# Mutating a minibinder against Darcynin

The target was Darcynin from Iningainema tapete, possibly a single domain of the protein. Its binding site centered on strands with backbone groups available for pairing, lined with hydrophobic and acidic side chains and flanked by helices. The 69-residue minibinder laid one long strand along this site, with two helices before it and one after.

Target sequence: MLSLAEFLSKIISPILKKHPSVQMRFFDSEAFSGRFTDVLMWETAEVQEYQFLVERLRETLFWGTYFEIVEIIPAIENAYANYYGVAPISG

Starting binder: SLFEQIYRSAEEIAGGDPELVRELLRNLRMFQLVRIRPPEREREGGKSREEREREDRAQARAFFQNRLR

A model of the two together, with the target as the first chain:
Amino acid sequence: MLSLAEFLSKIISPILKKHPSVQMRFFDSEAFSGRFTDVLMWETAEVQEYQFLVERLRETLFWGTYFEIVEIIPAIENAYANYYGVAPISG
Amino acid sequence: SLFEQIYRSAEEIAGGDPELVRELLRNLRMFQLVRIRPPEREREGGKSREEREREDRAQARAFFQNRLR
Repeated sequence: MLSLAEFLSKIISPILKKHPSVQMRFFDSEAFSGRFTDVLMWETAEVQEYQFLVERLRETLFWGTYFEIVEIIPAIENAYANYYGVAPISG
Repeated sequence: SLFEQIYRSAEEIAGGDPELVRELLRNLRMFQLVRIRPPEREREGGKSREEREREDRAQARAFFQNRLR
């Protein structure tokens, strides 16, 4: 069984390199929650690249052995502010 | 599926405009709340299990920060 560090460098890193348009930020939440230790935020301009990456990760021991998913929350960052720009002026 | 729901929500926000849907989805963020649970390994230098787990989580966090920056 690979150590976590070996698993990430030998197995996960090559997979991530195949999907460079999918970025990930890692947030330590251990001090704030007993339900989970970290938050993985995945970003992509192309949803299907994220879907393909998830399928590749599912073929490894990433989910279930090294990381247990507690919850998945999709969101659109600044959807209304970015999309419409400035707040409407109405009366 | 989750992705079908994501597309529908983006379409509702965009009023059905496919270019606006694509623009909204460029800002899609998938938050996964996880527990880092590496396989148990042999004790190293008298470290407790909790100490080893904390070190493993720190190594994972450092790996992702360096790889994805």

All structures and outcomes described here were computed, not measured in an experiment. Each design was built on the best design so far and compared with it, and its mutations were kept only if it ranked higher. Residues belong to the binder unless identified as the target's.

## Design 1

Proline went in place of Arg29, which formed salt bridges with target Glu43 and Glu77, and phenylalanine in place of Ile36, which touched target Phe26, Asp38 and Phe67. Predicted binding was far weaker, and the binder could not be placed reliably. Proline lacks an amide hydrogen and may have disrupted strand pairing, though the bulky phenylalanine could also have interfered.

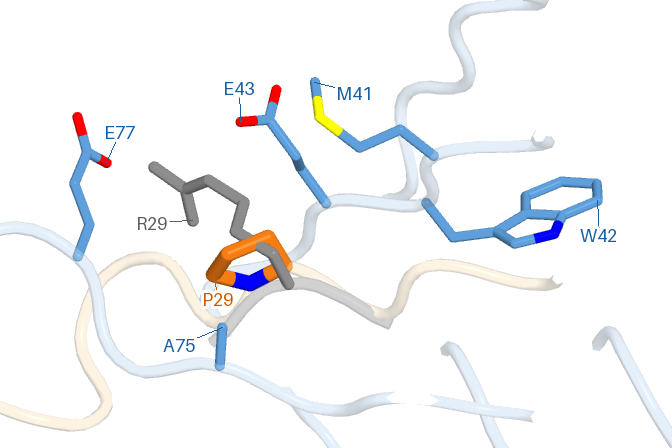
Proline (orange) in place of Arg29 (gray), with target residues including Glu43, Ala75 and Glu77 in blue. Only one of the repeated predictions is pictured each time, with dashes for its possible hydrogen bonds; a bond that most other predictions lack is treated as absent in the text.

## Design 2

This design had histidine in place of Phe3, which lay against target Val47, Tyr50 and Gln51, and arginine in place of Leu33, a strand residue touching target Phe36, Val39 and Glu71. It ranked lower. His3 reached only target Gln51, while Arg33 formed a salt bridge with target Glu71 but left target Val39. The charge pair apparently did not repay the lost hydrophobic packing.

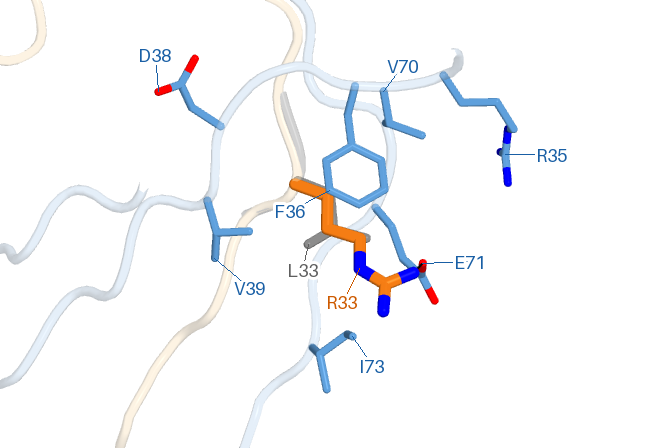
Arginine in place of Leu33, with target Phe36, Val39 and Glu71.

## Design 3

Two helices changed, with valine in place of Leu25, which touched target Val47, and tyrosine in place of Phe63, which touched target Leu8 and Ser13. The pair was expected to reduce affinity. Tyr63 gained hydrogen bonds to both old neighbors, but Val25, Tyr7 and Leu28 all loosened from target Val47, possibly outweighing that gain.

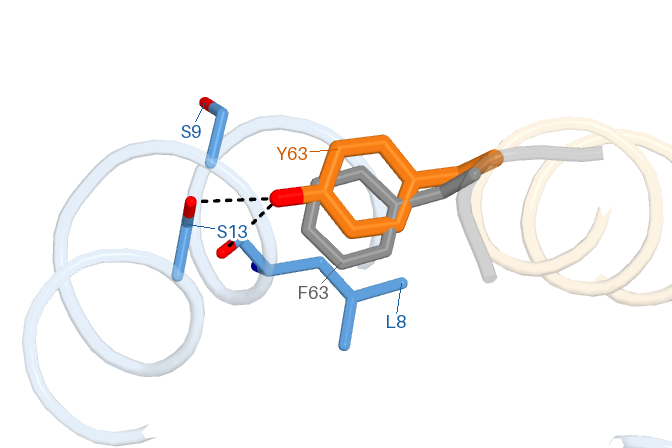
Tyrosine in place of Phe63, with target Leu8, Ser9 and Ser13.

## Design 4

Valine came in place of Met30, which rested on target Trp42, Tyr50 and Pro74, and glutamine in place of Arg37, a loop residue salt-bridged to target Glu68. The ranking was about the same. Val30 still touched target Tyr50, and Gln37 hydrogen-bonded to target Glu68. Both kept their backbone hydrogen bonds, which may explain the tolerance. Neither mutation was carried forward.

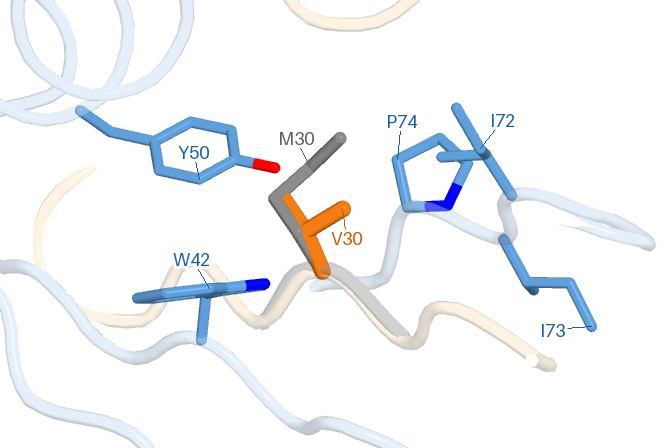
Valine in place of Met30, with target Trp42, Tyr50 and Pro74.

## Design 5

The first helix received tyrosine in place of Phe3 and arginine in place of Tyr7, both neighbors of target Val47. Glutamate went in place of Gln32, which hydrogen-bonded to target Trp42 and Tyr50, and leucine in place of Arg67, which touched target Leu16. The design came out behind in the prediction. Glu32 kept its contacts, but the other positions lost packing. Placing a charge among aromatic rings may also have been costly.

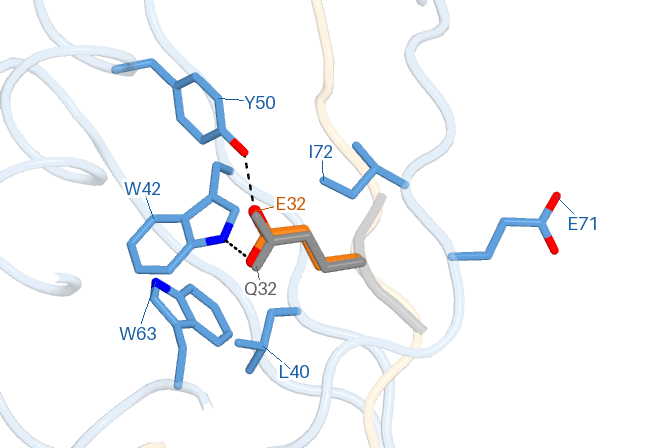
Glutamate in place of Gln32, with target Trp42, Tyr50 and Trp63.

## Design 6

Glutamate went in place of Arg29 and glutamine in place of Arg37, both partners of target glutamates. With them came arginine in place of Phe31 and phenylalanine in place of Leu33, both touching target Val39. The set was predicted to destabilize the complex. Although Phe33 reached target Ile73, Arg31 lost target Val39 and Ala75, and Glu29 faced target Glu43 and Glu77, which probably repelled it.

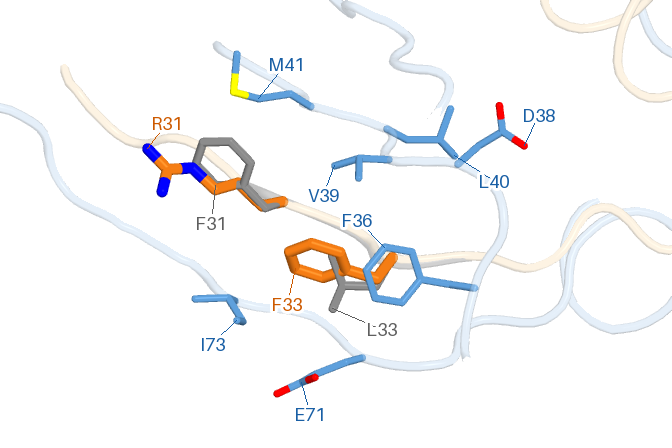
Phenylalanine in place of Leu33 and arginine in place of Phe31, with target Phe36, Val39, Met41 and Ile73.

## Design 7

The strand took lysine in place of Leu28, beside target Val47, and leucine in place of Ile36, beside target Phe26 and Phe67. This design ranked far lower. No dependable model of the complex emerged, so contacts could not explain the drop.

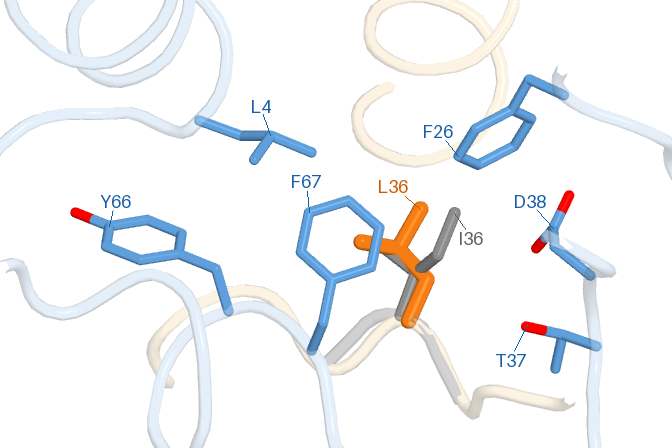
Leucine in place of Ile36, with target Phe26, Asp38 and Phe67.

## Design 8

Two salt-bridging residues changed, with lysine in place of Arg29 and asparagine in place of Arg37, which paired with target glutamates. Predicted binding was essentially unchanged, and the starting binder remained the best design so far. Lys29 preserved the bridges to target Glu43 and Glu77. Asn37 kept only its backbone bond to target Tyr66, suggesting that the bridge to target Glu68 was dispensable.

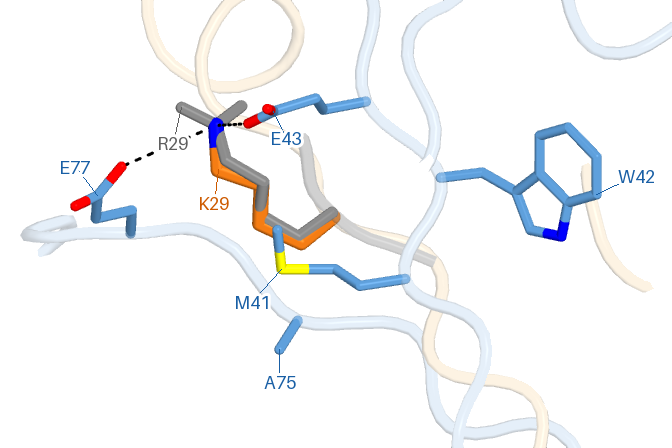
Lysine in place of Arg29, with target Met41, Glu43 and Glu77.

## Design 9

Valine went in place of Ile13, which touched target Tyr80, and phenylalanine in place of Ala14, Leu20 and Arg67. Ala14 had no steady partner, while the other two met target Tyr83 and Leu16, respectively. Predicted binding weakened. Phe20 retained its contact, but Val13 and Phe67 lost theirs and Phe14 only grazed the target, so the added rings seemingly offered little.

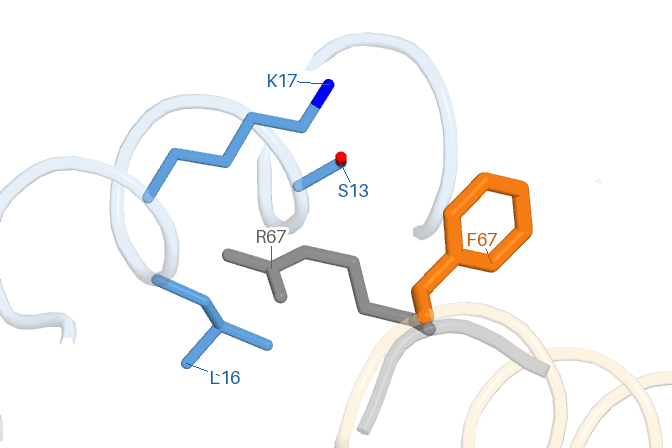
Phenylalanine in place of Arg67, with target Ser13, Leu16 and Lys17.

## Design 10

Here tryptophan stood in place of Leu28, next to target Val47, and leucine in place of Arg57, which bridged from the third helix to target Glu30. The design ranked lower. Trp28 added contacts with target Glu43, Thr44 and Tyr50, but Met30 stopped packing against target Trp42. That shift or the missing salt bridge could have been responsible.

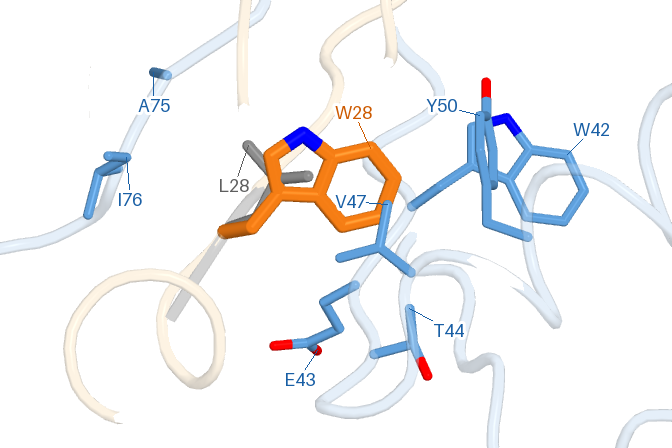
Tryptophan in place of Leu28, with target Glu43, Thr44, Val47 and Tyr50.

## Design 11

Alanine went in place of Gln32, which nestled among target Trp42, Tyr50 and Trp63, and arginine in place of Pro39, beside target Met1 and Tyr66. Glutamate went in place of both Arg35 and Ile36, neighbors of target Glu68 and Asp38, respectively. These mutations were expected to reduce affinity. Ala32 kept only its backbone bond, Arg39 left target Tyr66, and each glutamate sat near an acid, making lost packing and repulsion plausible causes.

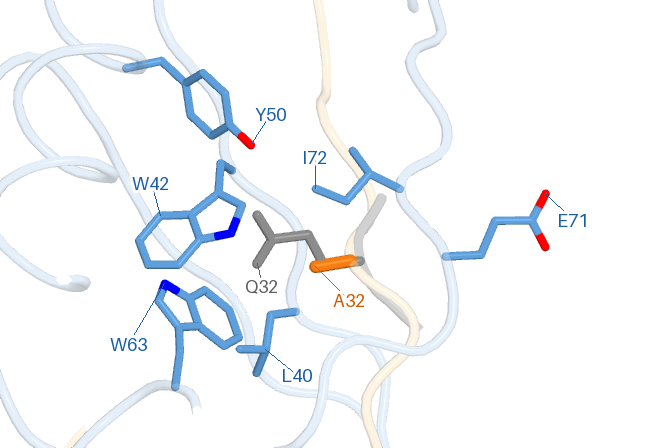
Alanine in place of Gln32, with target Trp42, Tyr50 and Trp63.

## Design 12

The mutations were tyrosine in place of Leu28, which contacted target Val47, and glutamate in place of Asp56, which brushed target Leu4. The prediction put this design behind. Glu56 settled against target Leu4, while Tyr28 moved to target Pro74, Ala75 and Ile76. Ile6 lost its contact with that proline, perhaps displaced by the ring.

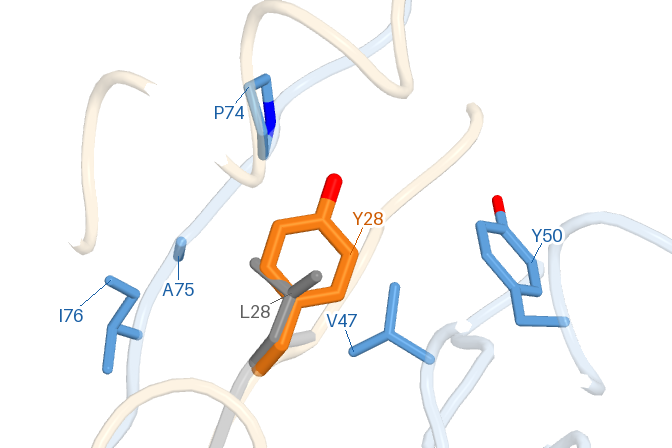
Tyrosine in place of Leu28, with target Val47, Pro74 and Ile76.

## Design 13

Leucine went in place of Phe64, which lay on target Leu8, Met24 and Phe26. Positions with little or no contact also changed, with glutamine in place of Ser9, glutamate in place of Asp56 and arginine in place of Asn66. The design ranked higher and became the best design so far. Leu64 kept target Leu8 and Phe26, while Val34, Ile36 and Pro39 gained target Phe67, Leu4 and Ser3, respectively. The smaller side chain may have let the binder settle, but no mutation could be credited alone.

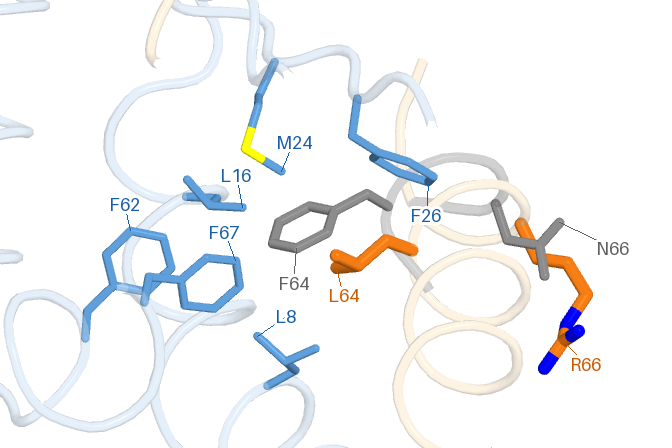
Leucine in place of Phe64 and arginine in place of Asn66, with target Leu8, Met24 and Phe26.

## Design 14

Valine came in place of Leu33, which touched target Phe36, Val39, Glu71 and Ile73, and alanine in place of Arg57, a partner of target Glu30. Together they were predicted to destabilize the complex. Val33 traded target Val39 and Ile73 for target Val70, and Ala57 made no lasting contact. Either shortened side chain may have given up a useful interaction.

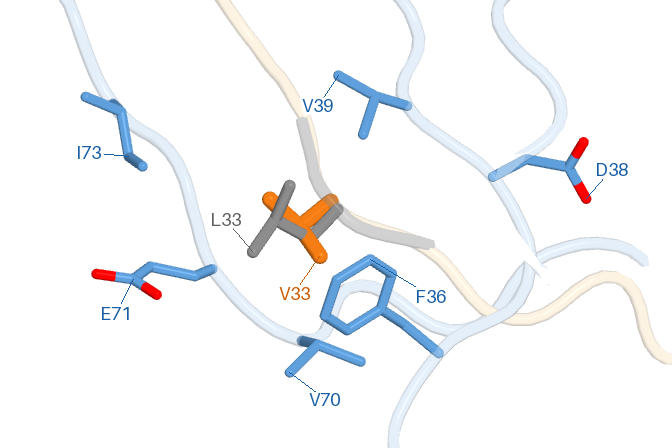
Valine in place of Leu33, with target Val39, Val70 and Ile73.

## Design 15

Lysine went in place of Leu2, beside target Pro74, and of Arg54, salt-bridged to target Glu30. Phenylalanine went in place of Tyr7, which skimmed target Val47, and tyrosine in place of Arg37, salt-bridged to target Glu68. Predicted binding was much weaker. Lys2 shifted to target Ile72, Phe7 met target Val47, and both bridges disappeared. Losing the Arg37 bridge had been tolerated before, so the lysines or the tyrosine's bulk were likelier causes.

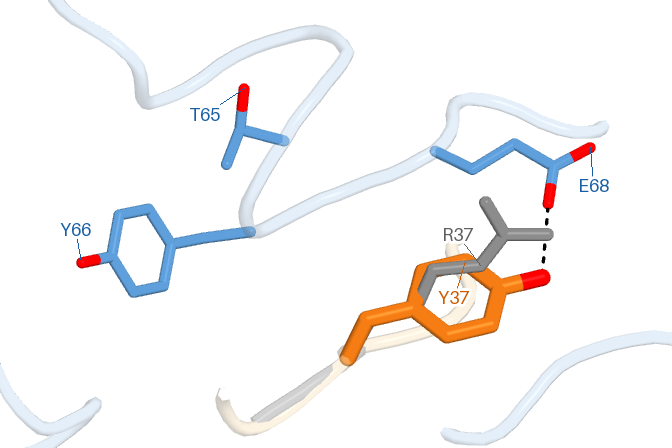
Tyrosine in place of Arg37, with target Thr65, Tyr66 and Glu68.

## Design 16

This design carried tryptophan in place of Ile6, which rested on target Pro74, and lysine in place of Arg54, paired with target Glu30. It came out behind in the prediction. Trp6 turned to target Val47 and Tyr50, apparently dislodging Leu2 and Leu28 from their contacts. Lys54 touched target Glu30 without a salt bridge, another possible cost.

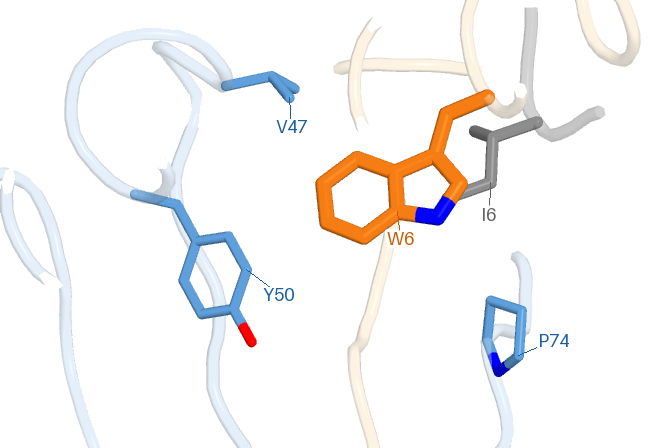
Tryptophan in place of Ile6, with target Val47, Tyr50 and Pro74.

## Design 17

The second helix took proline in place of Arg26, near target Ala45, and leucine in place of Asn27, against target Glu77. The strand took valine in place of Leu33, beside target Val39 and Ile73, and arginine in place of Ile36, beside target Leu4 and Phe67. The design ranked far lower. Arg36 gained salt bridges to target Glu30 and Asp38, but packing was lost at positions 2, 13, 27, 28 and 33, suggesting a broadly disturbed fit.

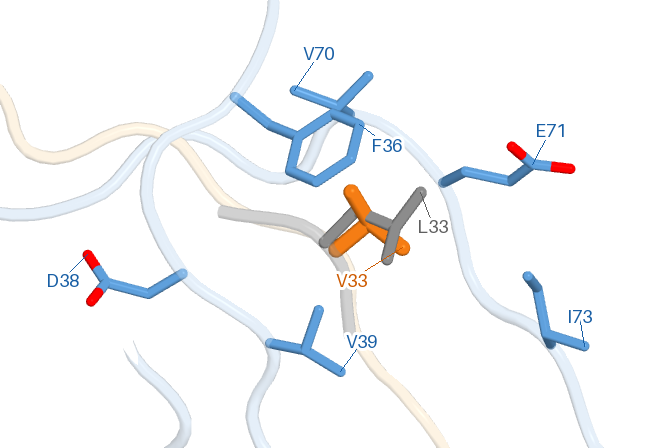
Valine in place of Leu33, with target Phe36, Val39 and Ile73.

## Design 18

Arginine went in place of Tyr7, which scarcely reached target Val47, and glycine in place of Phe63, which lay on target Leu8 and Ser9. The pair was expected to enhance affinity and was carried forward. Neither new residue made steady contact, but Ala60, Leu64 and Arg67 gained target Ala5, Ser13 and Ser9, respectively. Removing the ring may have let the third helix approach more closely, although Arg7 could also have contributed.

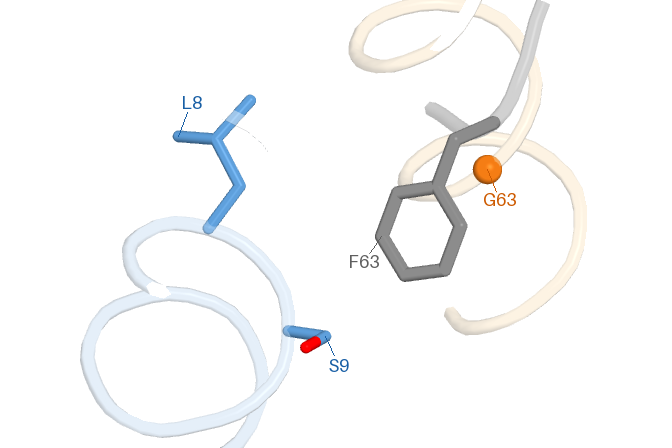
Glycine in place of Phe63, with target Leu8 and Ser9.

## Design 19

Leucine went in place of Met30 and alanine in place of Gln32, both touching target Trp42 and Tyr50. Glutamate went in place of Arg35, which hydrogen-bonded to target Gly34, and isoleucine in place of Arg67, beside target Ser9. Predicted binding was weaker. Leu30 kept its contacts and Ile67 found target Leu8 and Ser13. As in design 11, Ala32 lost its side-chain interactions and Glu35 approached target Glu68, the likeliest liabilities.

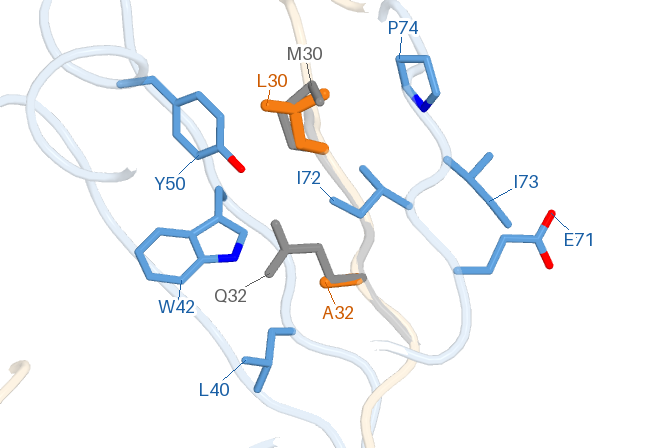
Alanine in place of Gln32 and leucine in place of Met30, with target Trp42, Tyr50 and Pro74.

## What the predictions favored

Design 18 was the best overall and ranked far higher than the starting binder. It combined Gln9, Glu56, Leu64 and Arg66 from design 13 with Arg7 and Gly63.

Final binder: SLFEQIRRQAEEIAGGDPELVRELLRNLRMFQLVRIRPPEREREGGKSREEREREERAQARAGLQRRLR

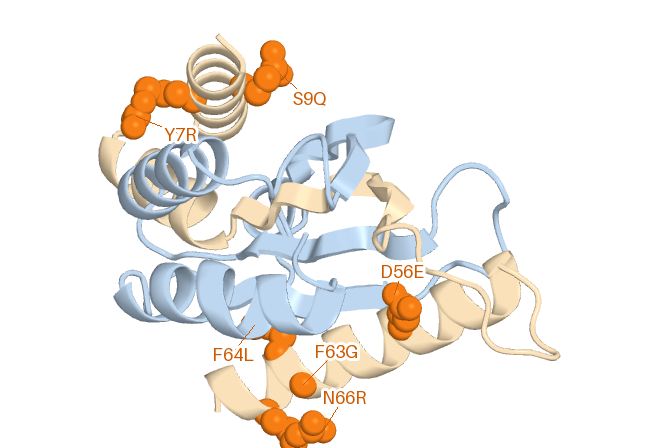
The final complex, with the target pale blue, the binder pale orange and side chains that differ from the start as orange spheres.

Because mutations always came in groups, the preferences at single positions are inferences. The predictions favored an intact strand with its backbone paired to the target. Hydrophobic Phe31 and Leu33 covered target Val39 and Ile73, Val34 and Ile36 met target Phe67, and neutral Gln32 hydrogen-bonded to target Trp42 and Tyr50. Position 30 tolerated valine, and position 37 tolerated glutamine or asparagine.

Around this core, the predictions favored positive charges facing the target's acids: arginine or lysine at 29, and arginine at 54, 57 and the never-mutated 61. Leu2, Phe3 and Ile6 supplied hydrophobic packing from the first helix, and both improved designs put a smaller residue in the third, at 63 or 64. Changes to avoid, all seen in lower-ranked designs, included proline or glutamate in the strand, large rings at 6 or 28, alanine at 32, and the replacements tried for Leu33 and Ile36.